# Shaping a nanobody against an immunoglobulin V-set domain

The target was an immunoglobulin V-set domain-containing protein from Catarrhini, the Old World monkeys and apes. Its sequence here may represent just one domain.

Target sequence: MGPLSASLLIFWNSPTTAQVTIEAQPTKVSEGKDVLLLVHNLPKNIAGYIWYKGQIMDLQHYITAYTTDTEMILFGPAYSGRETVYSNASLLIQSVTKNDTGSYTIQIIKRGHRTEGVTGHYTLY

Starting nanobody (VHH): EVQLVESGGGLVQAGGSLRLSCAASGFTFSNSNFGWYRQAPGKQRVVVASIWNDGKTLYPDSVKGRFTISRDNAKNTVYLQMNSLKPEDTAVYYCAKLFRDPIRDPHWGQGTQVTVSS

A model of the two together, with the target as the first chain:
Amino acid sequence: MGPLSASLLIFWNSPTTAQVTIEAQPTKVSEGKDVLLLVHNLPKNIAGYIWYKGQIMDLQHYITAYTTDTEMILFGPAYSGRETVYSNASLLIQSVTKNDTGSYTIQIIKRGHRTEGVTGHYTLY
Amino acid sequence: EVQLVESGGGLVQAGGSLRLSCAASGFTFSNSNFGWYRQAPGKQRVVVASIWNDGKTLYPDSVKGRFTISRDNAKNTVYLQMNSLKPEDTAVYYCAKLFRDPIRDPHWGQGTQVTVSS
């Protein structure tokens, strides 16, 4: 049980990450049209949301963030000028291009826990 | 103590230009990211420009091409050049020191009023 046991130990010693679900509206989006990525099953007690392009959650892939206490939007290095994050965590992408296709990740930061996160993934085609 | 002091606001006619300055002290300027935000009466404070420590700049499409954020690390100062001003740009403009953690609340200046008359 070596490699599988090591993977299970990672779960025991790492922060627990729950998942949310992401729904696109419309389910299929045409180039030049808008798409809204809705987030379902949001946890309580949220400090903020961070949206990333791709599956890697680091500062180089961060698109935009929302802080709940100040209701502020911040731009990251992957921000294109066409994304808007809302208080309900949804992400609007206006005038979709082929460069907007691919994976999107949301990281939800709960109050009082820097290492605990809730994530969701969606792939826009 | 972190201090951000905005200046350069005022009254300007539509189509005009203003340059805002934000003098910063109390922290390592060159390693910090900054933003300019604005708040119109009865409205939420919104970002209009960001600049990263490597000089990368970011704008919403609503001001892109009209507003330019810049930084002078030797003078510990952030600037916002605002051109082709419109009455809807009327607001209090705030300089913000941003953290690498985007959820961490920024440090704010006290703001400077910009009024664009038609």

The site lay mostly on β-strands, where target I50, M72, I73, F75 and I109 offered nonpolar surface, with target L59 in a helix and Y62 and P77 in loops. Numbering is sequential along each chain and follows no antibody scheme.

In the starting binder, framework residues lay against target M72, I73 and F75, CDR2 met target F75 to P77, and CDR3 reached the region around target I50. Each variant was built on, and compared with, the best design so far, called the parent. All structures were modelled and all outcomes predicted from them, with nothing measured.

## 1. D54S/Y59S/I103L

In CDR2, D54 had no stable contact and Y59 only grazed target F75, Y79 and G81. I103 in CDR3 rested on target A47, G48, I50 and I109.

Computed binding stayed about level, and the starting design remained the parent. L103 kept most of those neighbours, exchanging target A47 for T67 and R114, and its backbone hydrogen-bonded to that arginine. The two similar side chains may have served equally well here.

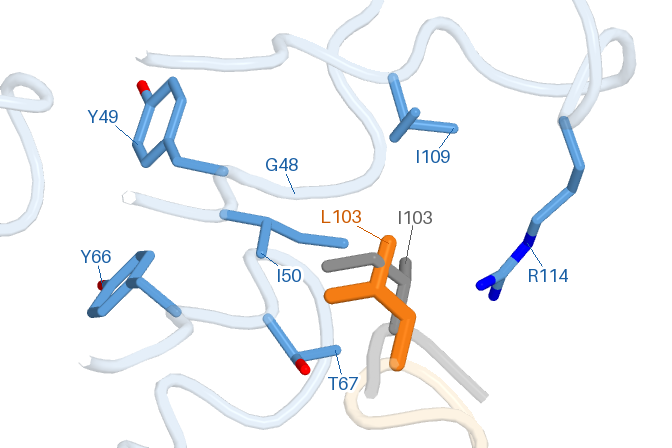
I103L near target I50, T67, I109 and R114, with the old side chain gray, the new one orange and target residues blue. Here and below, any dashes link polar atoms that lie close in one sampled model; the text follows the consensus of the predictions, so the two can differ.

## 2. W52F/N53S

Both mutations were in CDR2, where W52 lay against target G76 and P77 and N53 made no lasting contact.

The pair was predicted to strengthen binding, and this variant became the parent. F52 retained the tryptophan's partners, while binder L58 reached target Y79. A smaller ring may have fitted the glycine-proline loop more easily, although the effects of the two mutations were not separated.

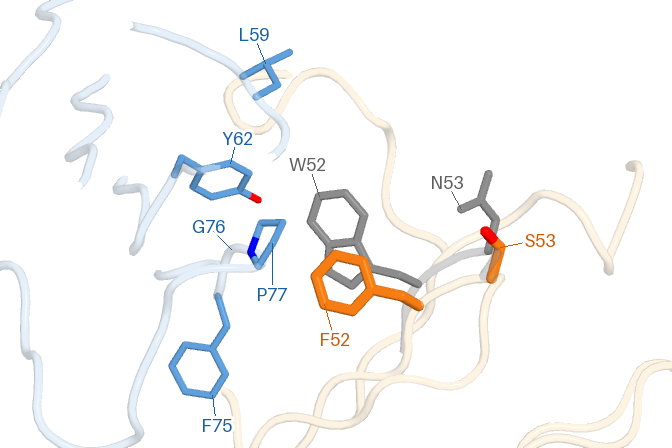
W52F/N53S, shown with target F75, G76 and P77.

## 3. Y59S

Binder Y59 sat at the rim of the interface, brushing target F75, Y79 and G81.

The modelled interaction was essentially unchanged, so the parent stayed. Serine made the same glancing contacts, suggesting that the aromatic ring had contributed little.

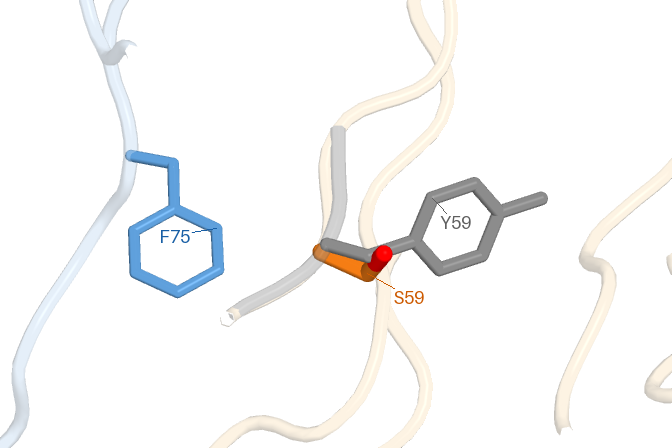
Y59S beside target F75.

## 4. K56F/D101W/P102M

K56 in CDR2 hydrogen-bonded to the backbone of target P77. In CDR3, D101 formed a salt bridge with target R114, and P102 nestled among target I50, L59, Y62 and A65.

Computed binding went down sharply, and the variant was dropped. It could not be placed reliably on the target, leaving its contacts unknown. Lost polar interactions, added bulk or a loop loosened by removing proline could each have contributed.

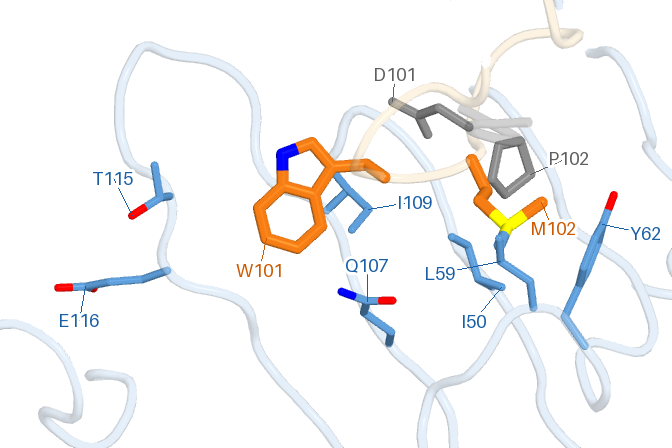
D101W and P102M, with target I50, L59, Y62 and I109.

## 5. S53N/L58G

Within CDR2, S53 had no steady partner, whereas L58 pressed against target F75 and Y79.

This variant was predicted to bind worse and was set aside. N53 remained out of contact, and G58 merely skimmed target P77. The binder shifted, taking its Y37 off target M72. Glycine has no side chain to cover aromatic rings, so losing leucine was the likelier cause.

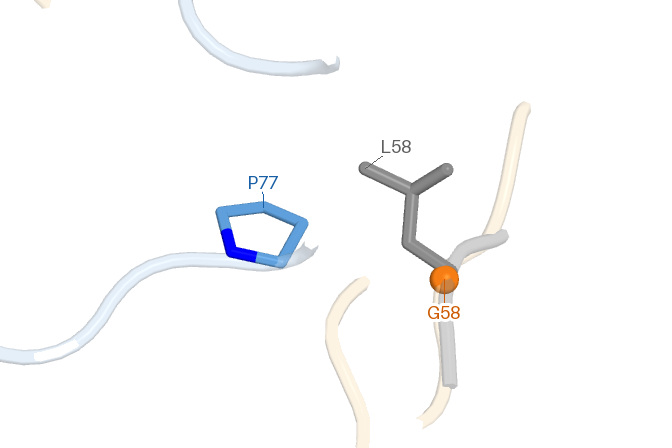
L58G near target P77, with the old binder laid onto the new pose.

## 6. Y59S/I103L

These mutations returned on the parent carrying F52 and S53. Y59 still grazed target F75, Y79 and G81, while I103 touched target A47, G48 and I50.

The modelled interaction got stronger, and both were carried forward. L103 contacted target G48, I50 and I109, and binder D61 regained contact with target G81. Since Y59S alone had been neutral on this parent, leucine probably mattered, by itself or together with S59. The benefit seemed to depend on context, as variant 1 had included the same pair without a gain.

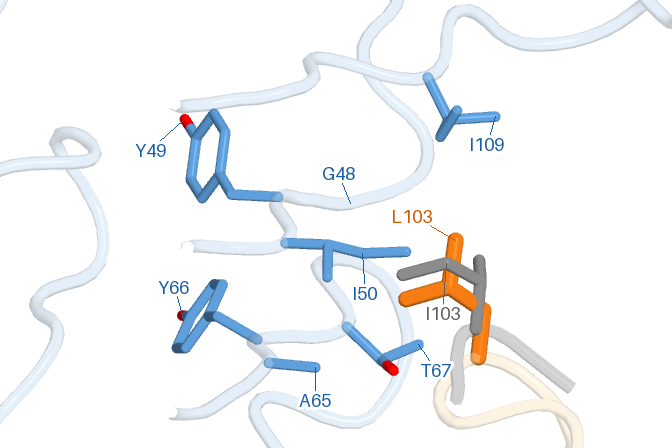
I103L among target G48, I50 and I109.

## 7. S50T/L103V

S50 in CDR2 scarcely reached target F75, and L103 lay on target G48, I50 and I109.

Together the mutations were predicted to diminish binding, and neither was kept. T50 settled against target F75, while V103 retained leucine's partners and added target T67. These contacts did not explain the decline, though both new residues branch close to the backbone and may have been harder to accommodate.

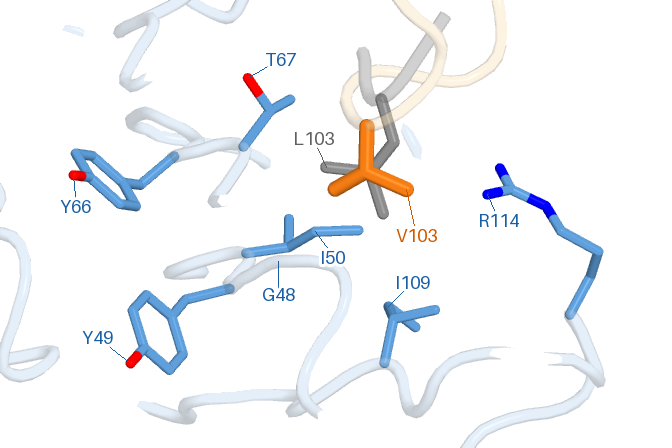
L103V with target G48, I50, T67 and I109.

## 8. K56F/R100H

K56 donated a hydrogen bond to the backbone of target P77, and R100 in CDR3 lightly touched target L59 and Q60.

The variant was predicted to bind far worse and was discarded. No trustworthy arrangement of the complex emerged. Phenylalanine cannot supply lysine's hydrogen bond, and its presence in variant 4 made K56F a suspect, but it was never tested alone.

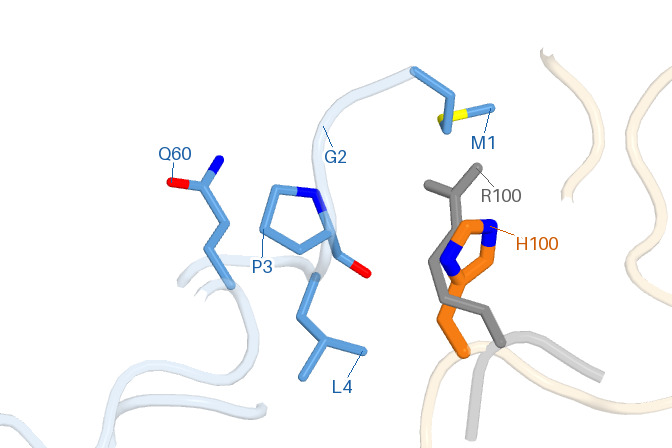
R100H, shown with target M1, G2, P3, L4 and Q60.

## 9. F52V/K56W

Both CDR2 residues engaged target P77, F52 through nonpolar contact and K56 through its hydrogen bond.

Computed binding fell steeply, and the parent was retained. The binder's placement was again uncertain. Changing both residues at once may have undone the fit of CDR2 around this target loop.

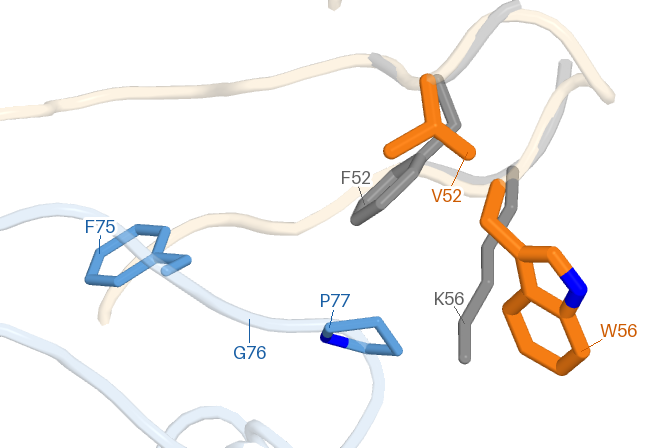
F52V/K56W near target F75, G76 and P77, with the variant laid onto the earlier design's pose.

## 10. S50F/P102M

S50 made only marginal contact with target F75, while P102 sat against target I50, L59, Y62 and A65.

The modelled interaction got much weaker, so the variant was rejected. F50 met target G76 and P77, and M102 kept only target L59 and Y62. The binder moved, separating its Y37 from target M72 and I73 and breaking the hydrogen bond from its Q44 to target E71. A rigid ring at position 50, an altered CDR3 or both may have pushed the framework out of place.

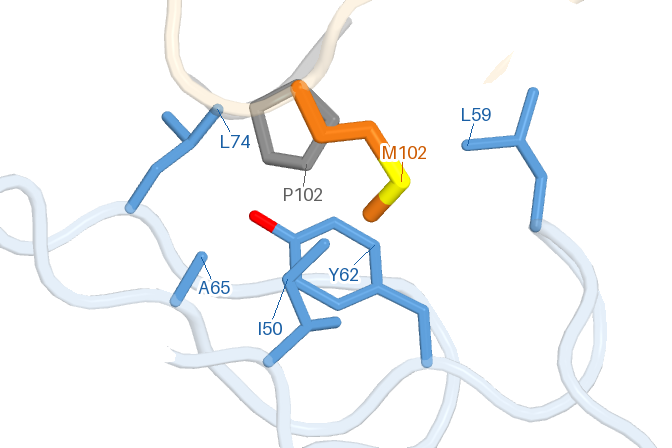
P102M with target I50, L59, Y62 and A65.

## 11. F52L

The ring of binder F52 rested on target P77.

This single mutation was predicted to boost binding and entered the parent. L52 touched the same proline, so an aromatic ring was unnecessary there. The contacts offered no further explanation, although the smaller, more flexible leucine may have fitted more comfortably.

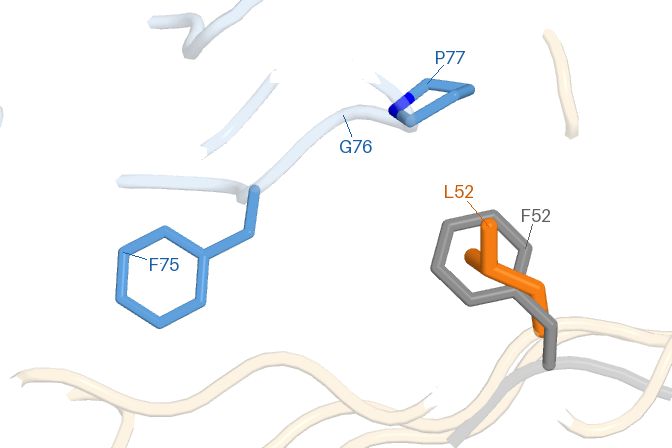
F52L beside target F75, G76 and P77.

## 12. T57A/R100L

T57 in CDR2 had no persistent contact, and R100 just reached target L59.

Computed binding went up, making this the new parent. A57 stayed out of contact, while L100 lay against target L59 and P77. Leucine plausibly suited these nonpolar neighbours better than a charged arginine, but an indirect contribution from T57A could not be excluded.

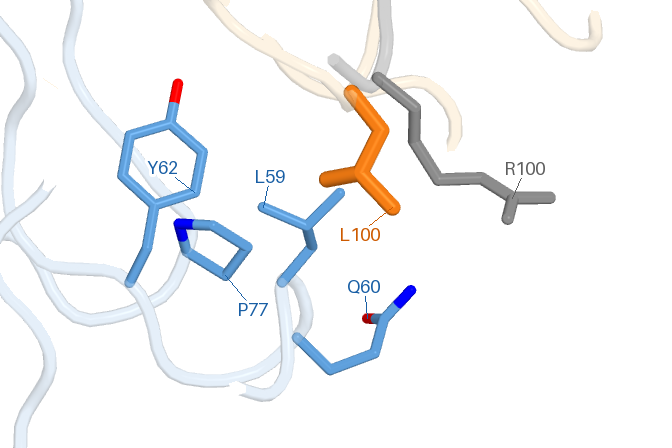
R100L with target L59, Q60, Y62 and P77.

## 13. L98F/P102D

In CDR3, L98 brushed target L74, and P102 contacted target I50, Y62, A65 and L74.

Predicted binding hardly moved, and the parent was left as it was. D102 had no steady partner, but F98 leaned on target L74, and binder L100 gained contact and a backbone hydrogen bond with target Y62. Those gains may have offset the loss of proline's contacts.

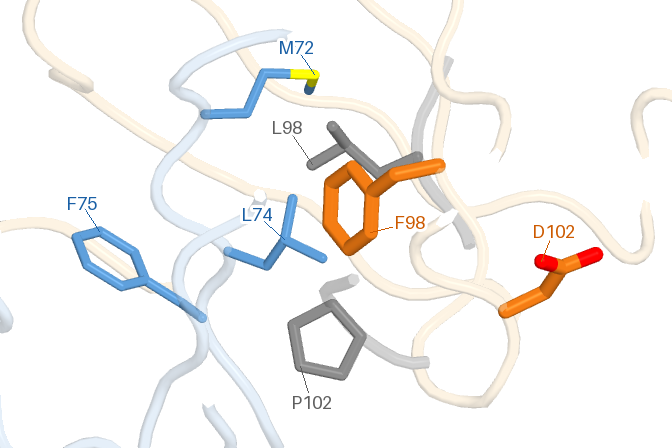
L98F/P102D with target M72, L74 and F75, the old binder laid onto the new pose.

## 14. L52V/L58K/L98I

Binder L52 sat on target P77, L58 covered target F75, and L98 grazed target L74.

The combination was predicted to weaken binding and was not kept. V52 lost contact, while I98 met target L74. K58 lay along target F75 and hydrogen-bonded to the backbones of target P77 and Y79, but binder K56 lost its own hydrogen bond. Valine may have been too short, and the new bonds may not have repaid the cost of stripping water from lysine.

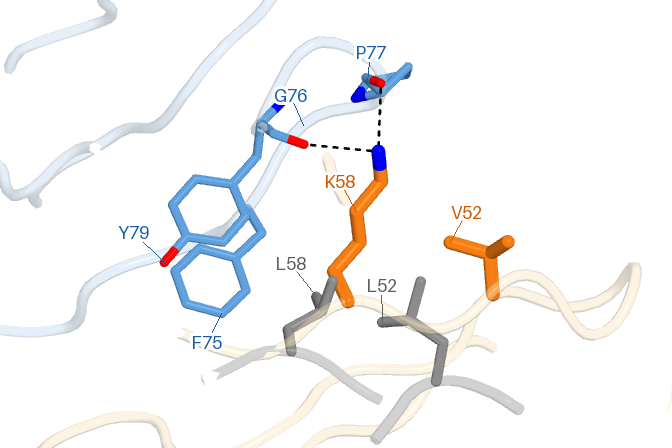
L52V and L58K near target F75, P77 and Y79.

## 15. L52S/L100F/L103Y

All three leucines had nonpolar partners: L52 touched target P77, L100 touched target L59 and P77, and L103 touched target I109.

Computed binding dropped far below that of the parent, which stayed in place. The modelled complex was too uncertain to assign contacts. Serine may have offered too little nonpolar surface, or the aromatic rings may have crowded CDR3.

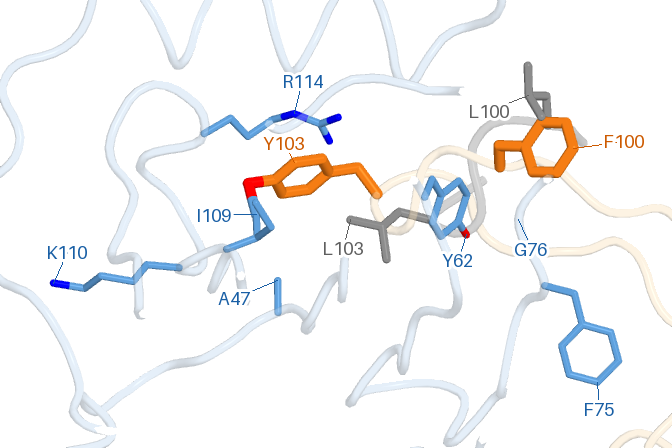
L100F and L103Y, with target A47, Y62, F75 and I109.

## 16. S50M/S53N/L98V

S50 and L98 made only faint contact with target F75 and L74, respectively, and S53 had no stable partner.

This variant was predicted to bind better and became the parent. M50 spanned target L74 and F75, V98 also met target L74, and the restored N53 stayed out of contact. Binder L100 moved from target L59 and P77 to Y62, while binder K56 traded its hydrogen bond for packing against target P77. Fuller coverage of the nonpolar strand was a plausible reason, though no mutation was isolated.

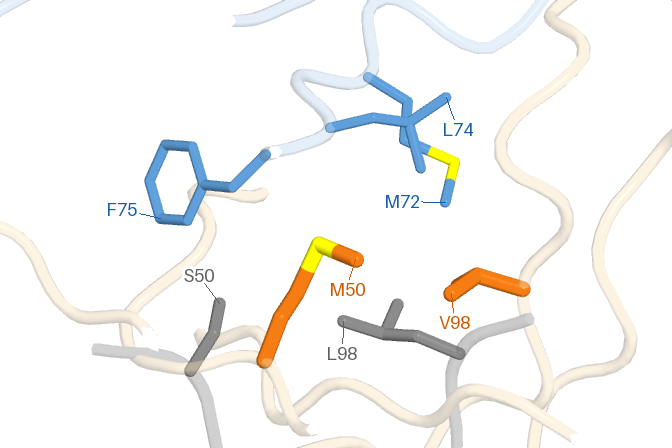
S50M and L98V beside target M72, L74 and F75.

## 17. L100K/P102Q

L100 lay against target Y62 and hydrogen-bonded to it through the binder backbone. P102 now touched target I50, T67 and I109.

The mutations were predicted to diminish binding greatly and were discarded. K100 had no lasting contact, and Q102 met only target Y62. Charged and polar side chains probably covered this largely nonpolar patch poorly, and unlike in variant 13, position 100 offered no compensation.

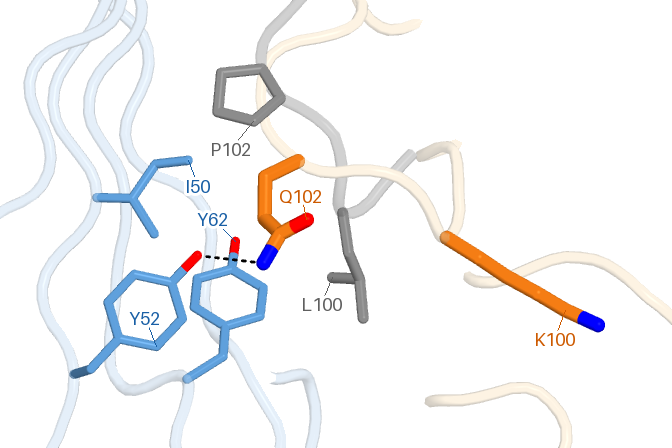
L100K/P102Q with target I50, Y52 and Y62, the old binder laid onto the new pose.

## 18. D101E

In this parent, D101 of CDR3 had no steady contact with the target.

The modelled interaction got weaker, so aspartate was kept. E101 only brushed target L74, and binder L103 gained contact with target A47, neither of which explained the loss. With the charge unchanged, the longer side chain may have altered the loop's preferred shape.

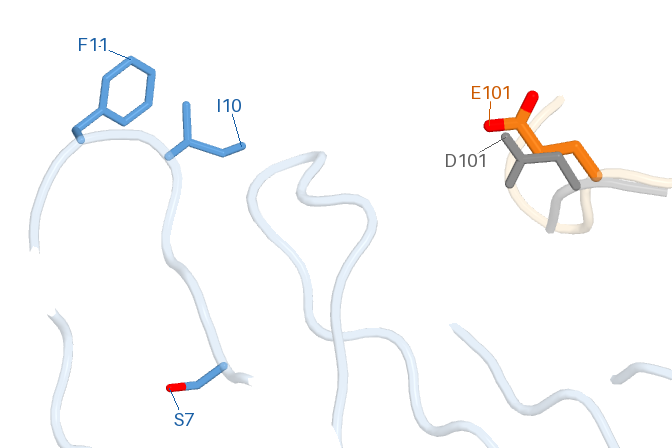
D101E, shown with target S7, I10 and F11.

## The final design and what the target favored

Variant 16 was the best overall. It differed from the start by S50M/W52L/T57A/Y59S/L98V/R100L/I103L and was predicted to bind far better, with a confidently modelled interface.

Final sequence: EVQLVESGGGLVQAGGSLRLSCAASGFTFSNSNFGWYRQAPGKQRVVVAMILNDGKALSPDSVKGRFTISRDNAKNTVYLQMNSLKPEDTAVYYCAKVFLDPLRDPHWGQGTQVTVSS

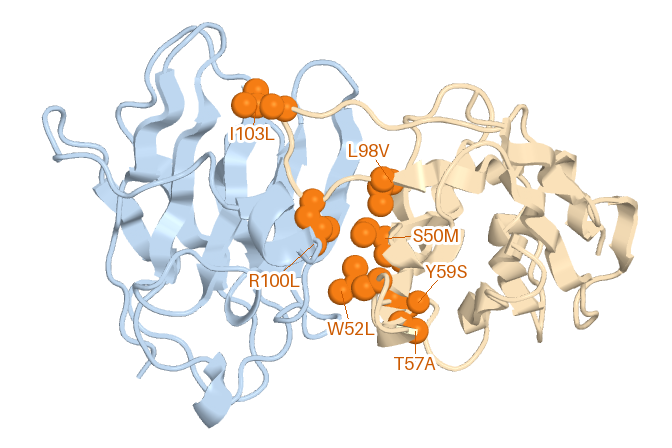
The final complex, with the target pale blue, the binder pale orange and side chains that differ from the start as orange spheres.

The predictions favored nonpolar coverage of the target strand from M72 to F75. The unmutated framework supplied much of it through Y37, V47, P60 and W108, helped by P106 of CDR3. Binder Y37, Q44 and D61 added hydrogen bonds to target I73, E71 and G81, respectively.

In the binder loops, the predictions favored moderately sized nonpolar side chains. M50, L58 and V98 covered target L74 and F75, and L52, the only gain traced to a lone mutation, met target P77. L100 engaged target Y62, while P102 and L103 covered the patch around target I50 and I109. The models also supported keeping binder K56 and D101, whereas position 59 needed no ring.

The changes to avoid, judged mostly from combined mutations, were aromatics at binder positions 50, 56, 100 and 103, valine or serine at 52, glycine or lysine at 58, and polar residues at 100 and 102 together. Extra contacts alone did not ensure stronger computed binding, which tended to rise when side chains matched the nonpolar surface and left the framework seated.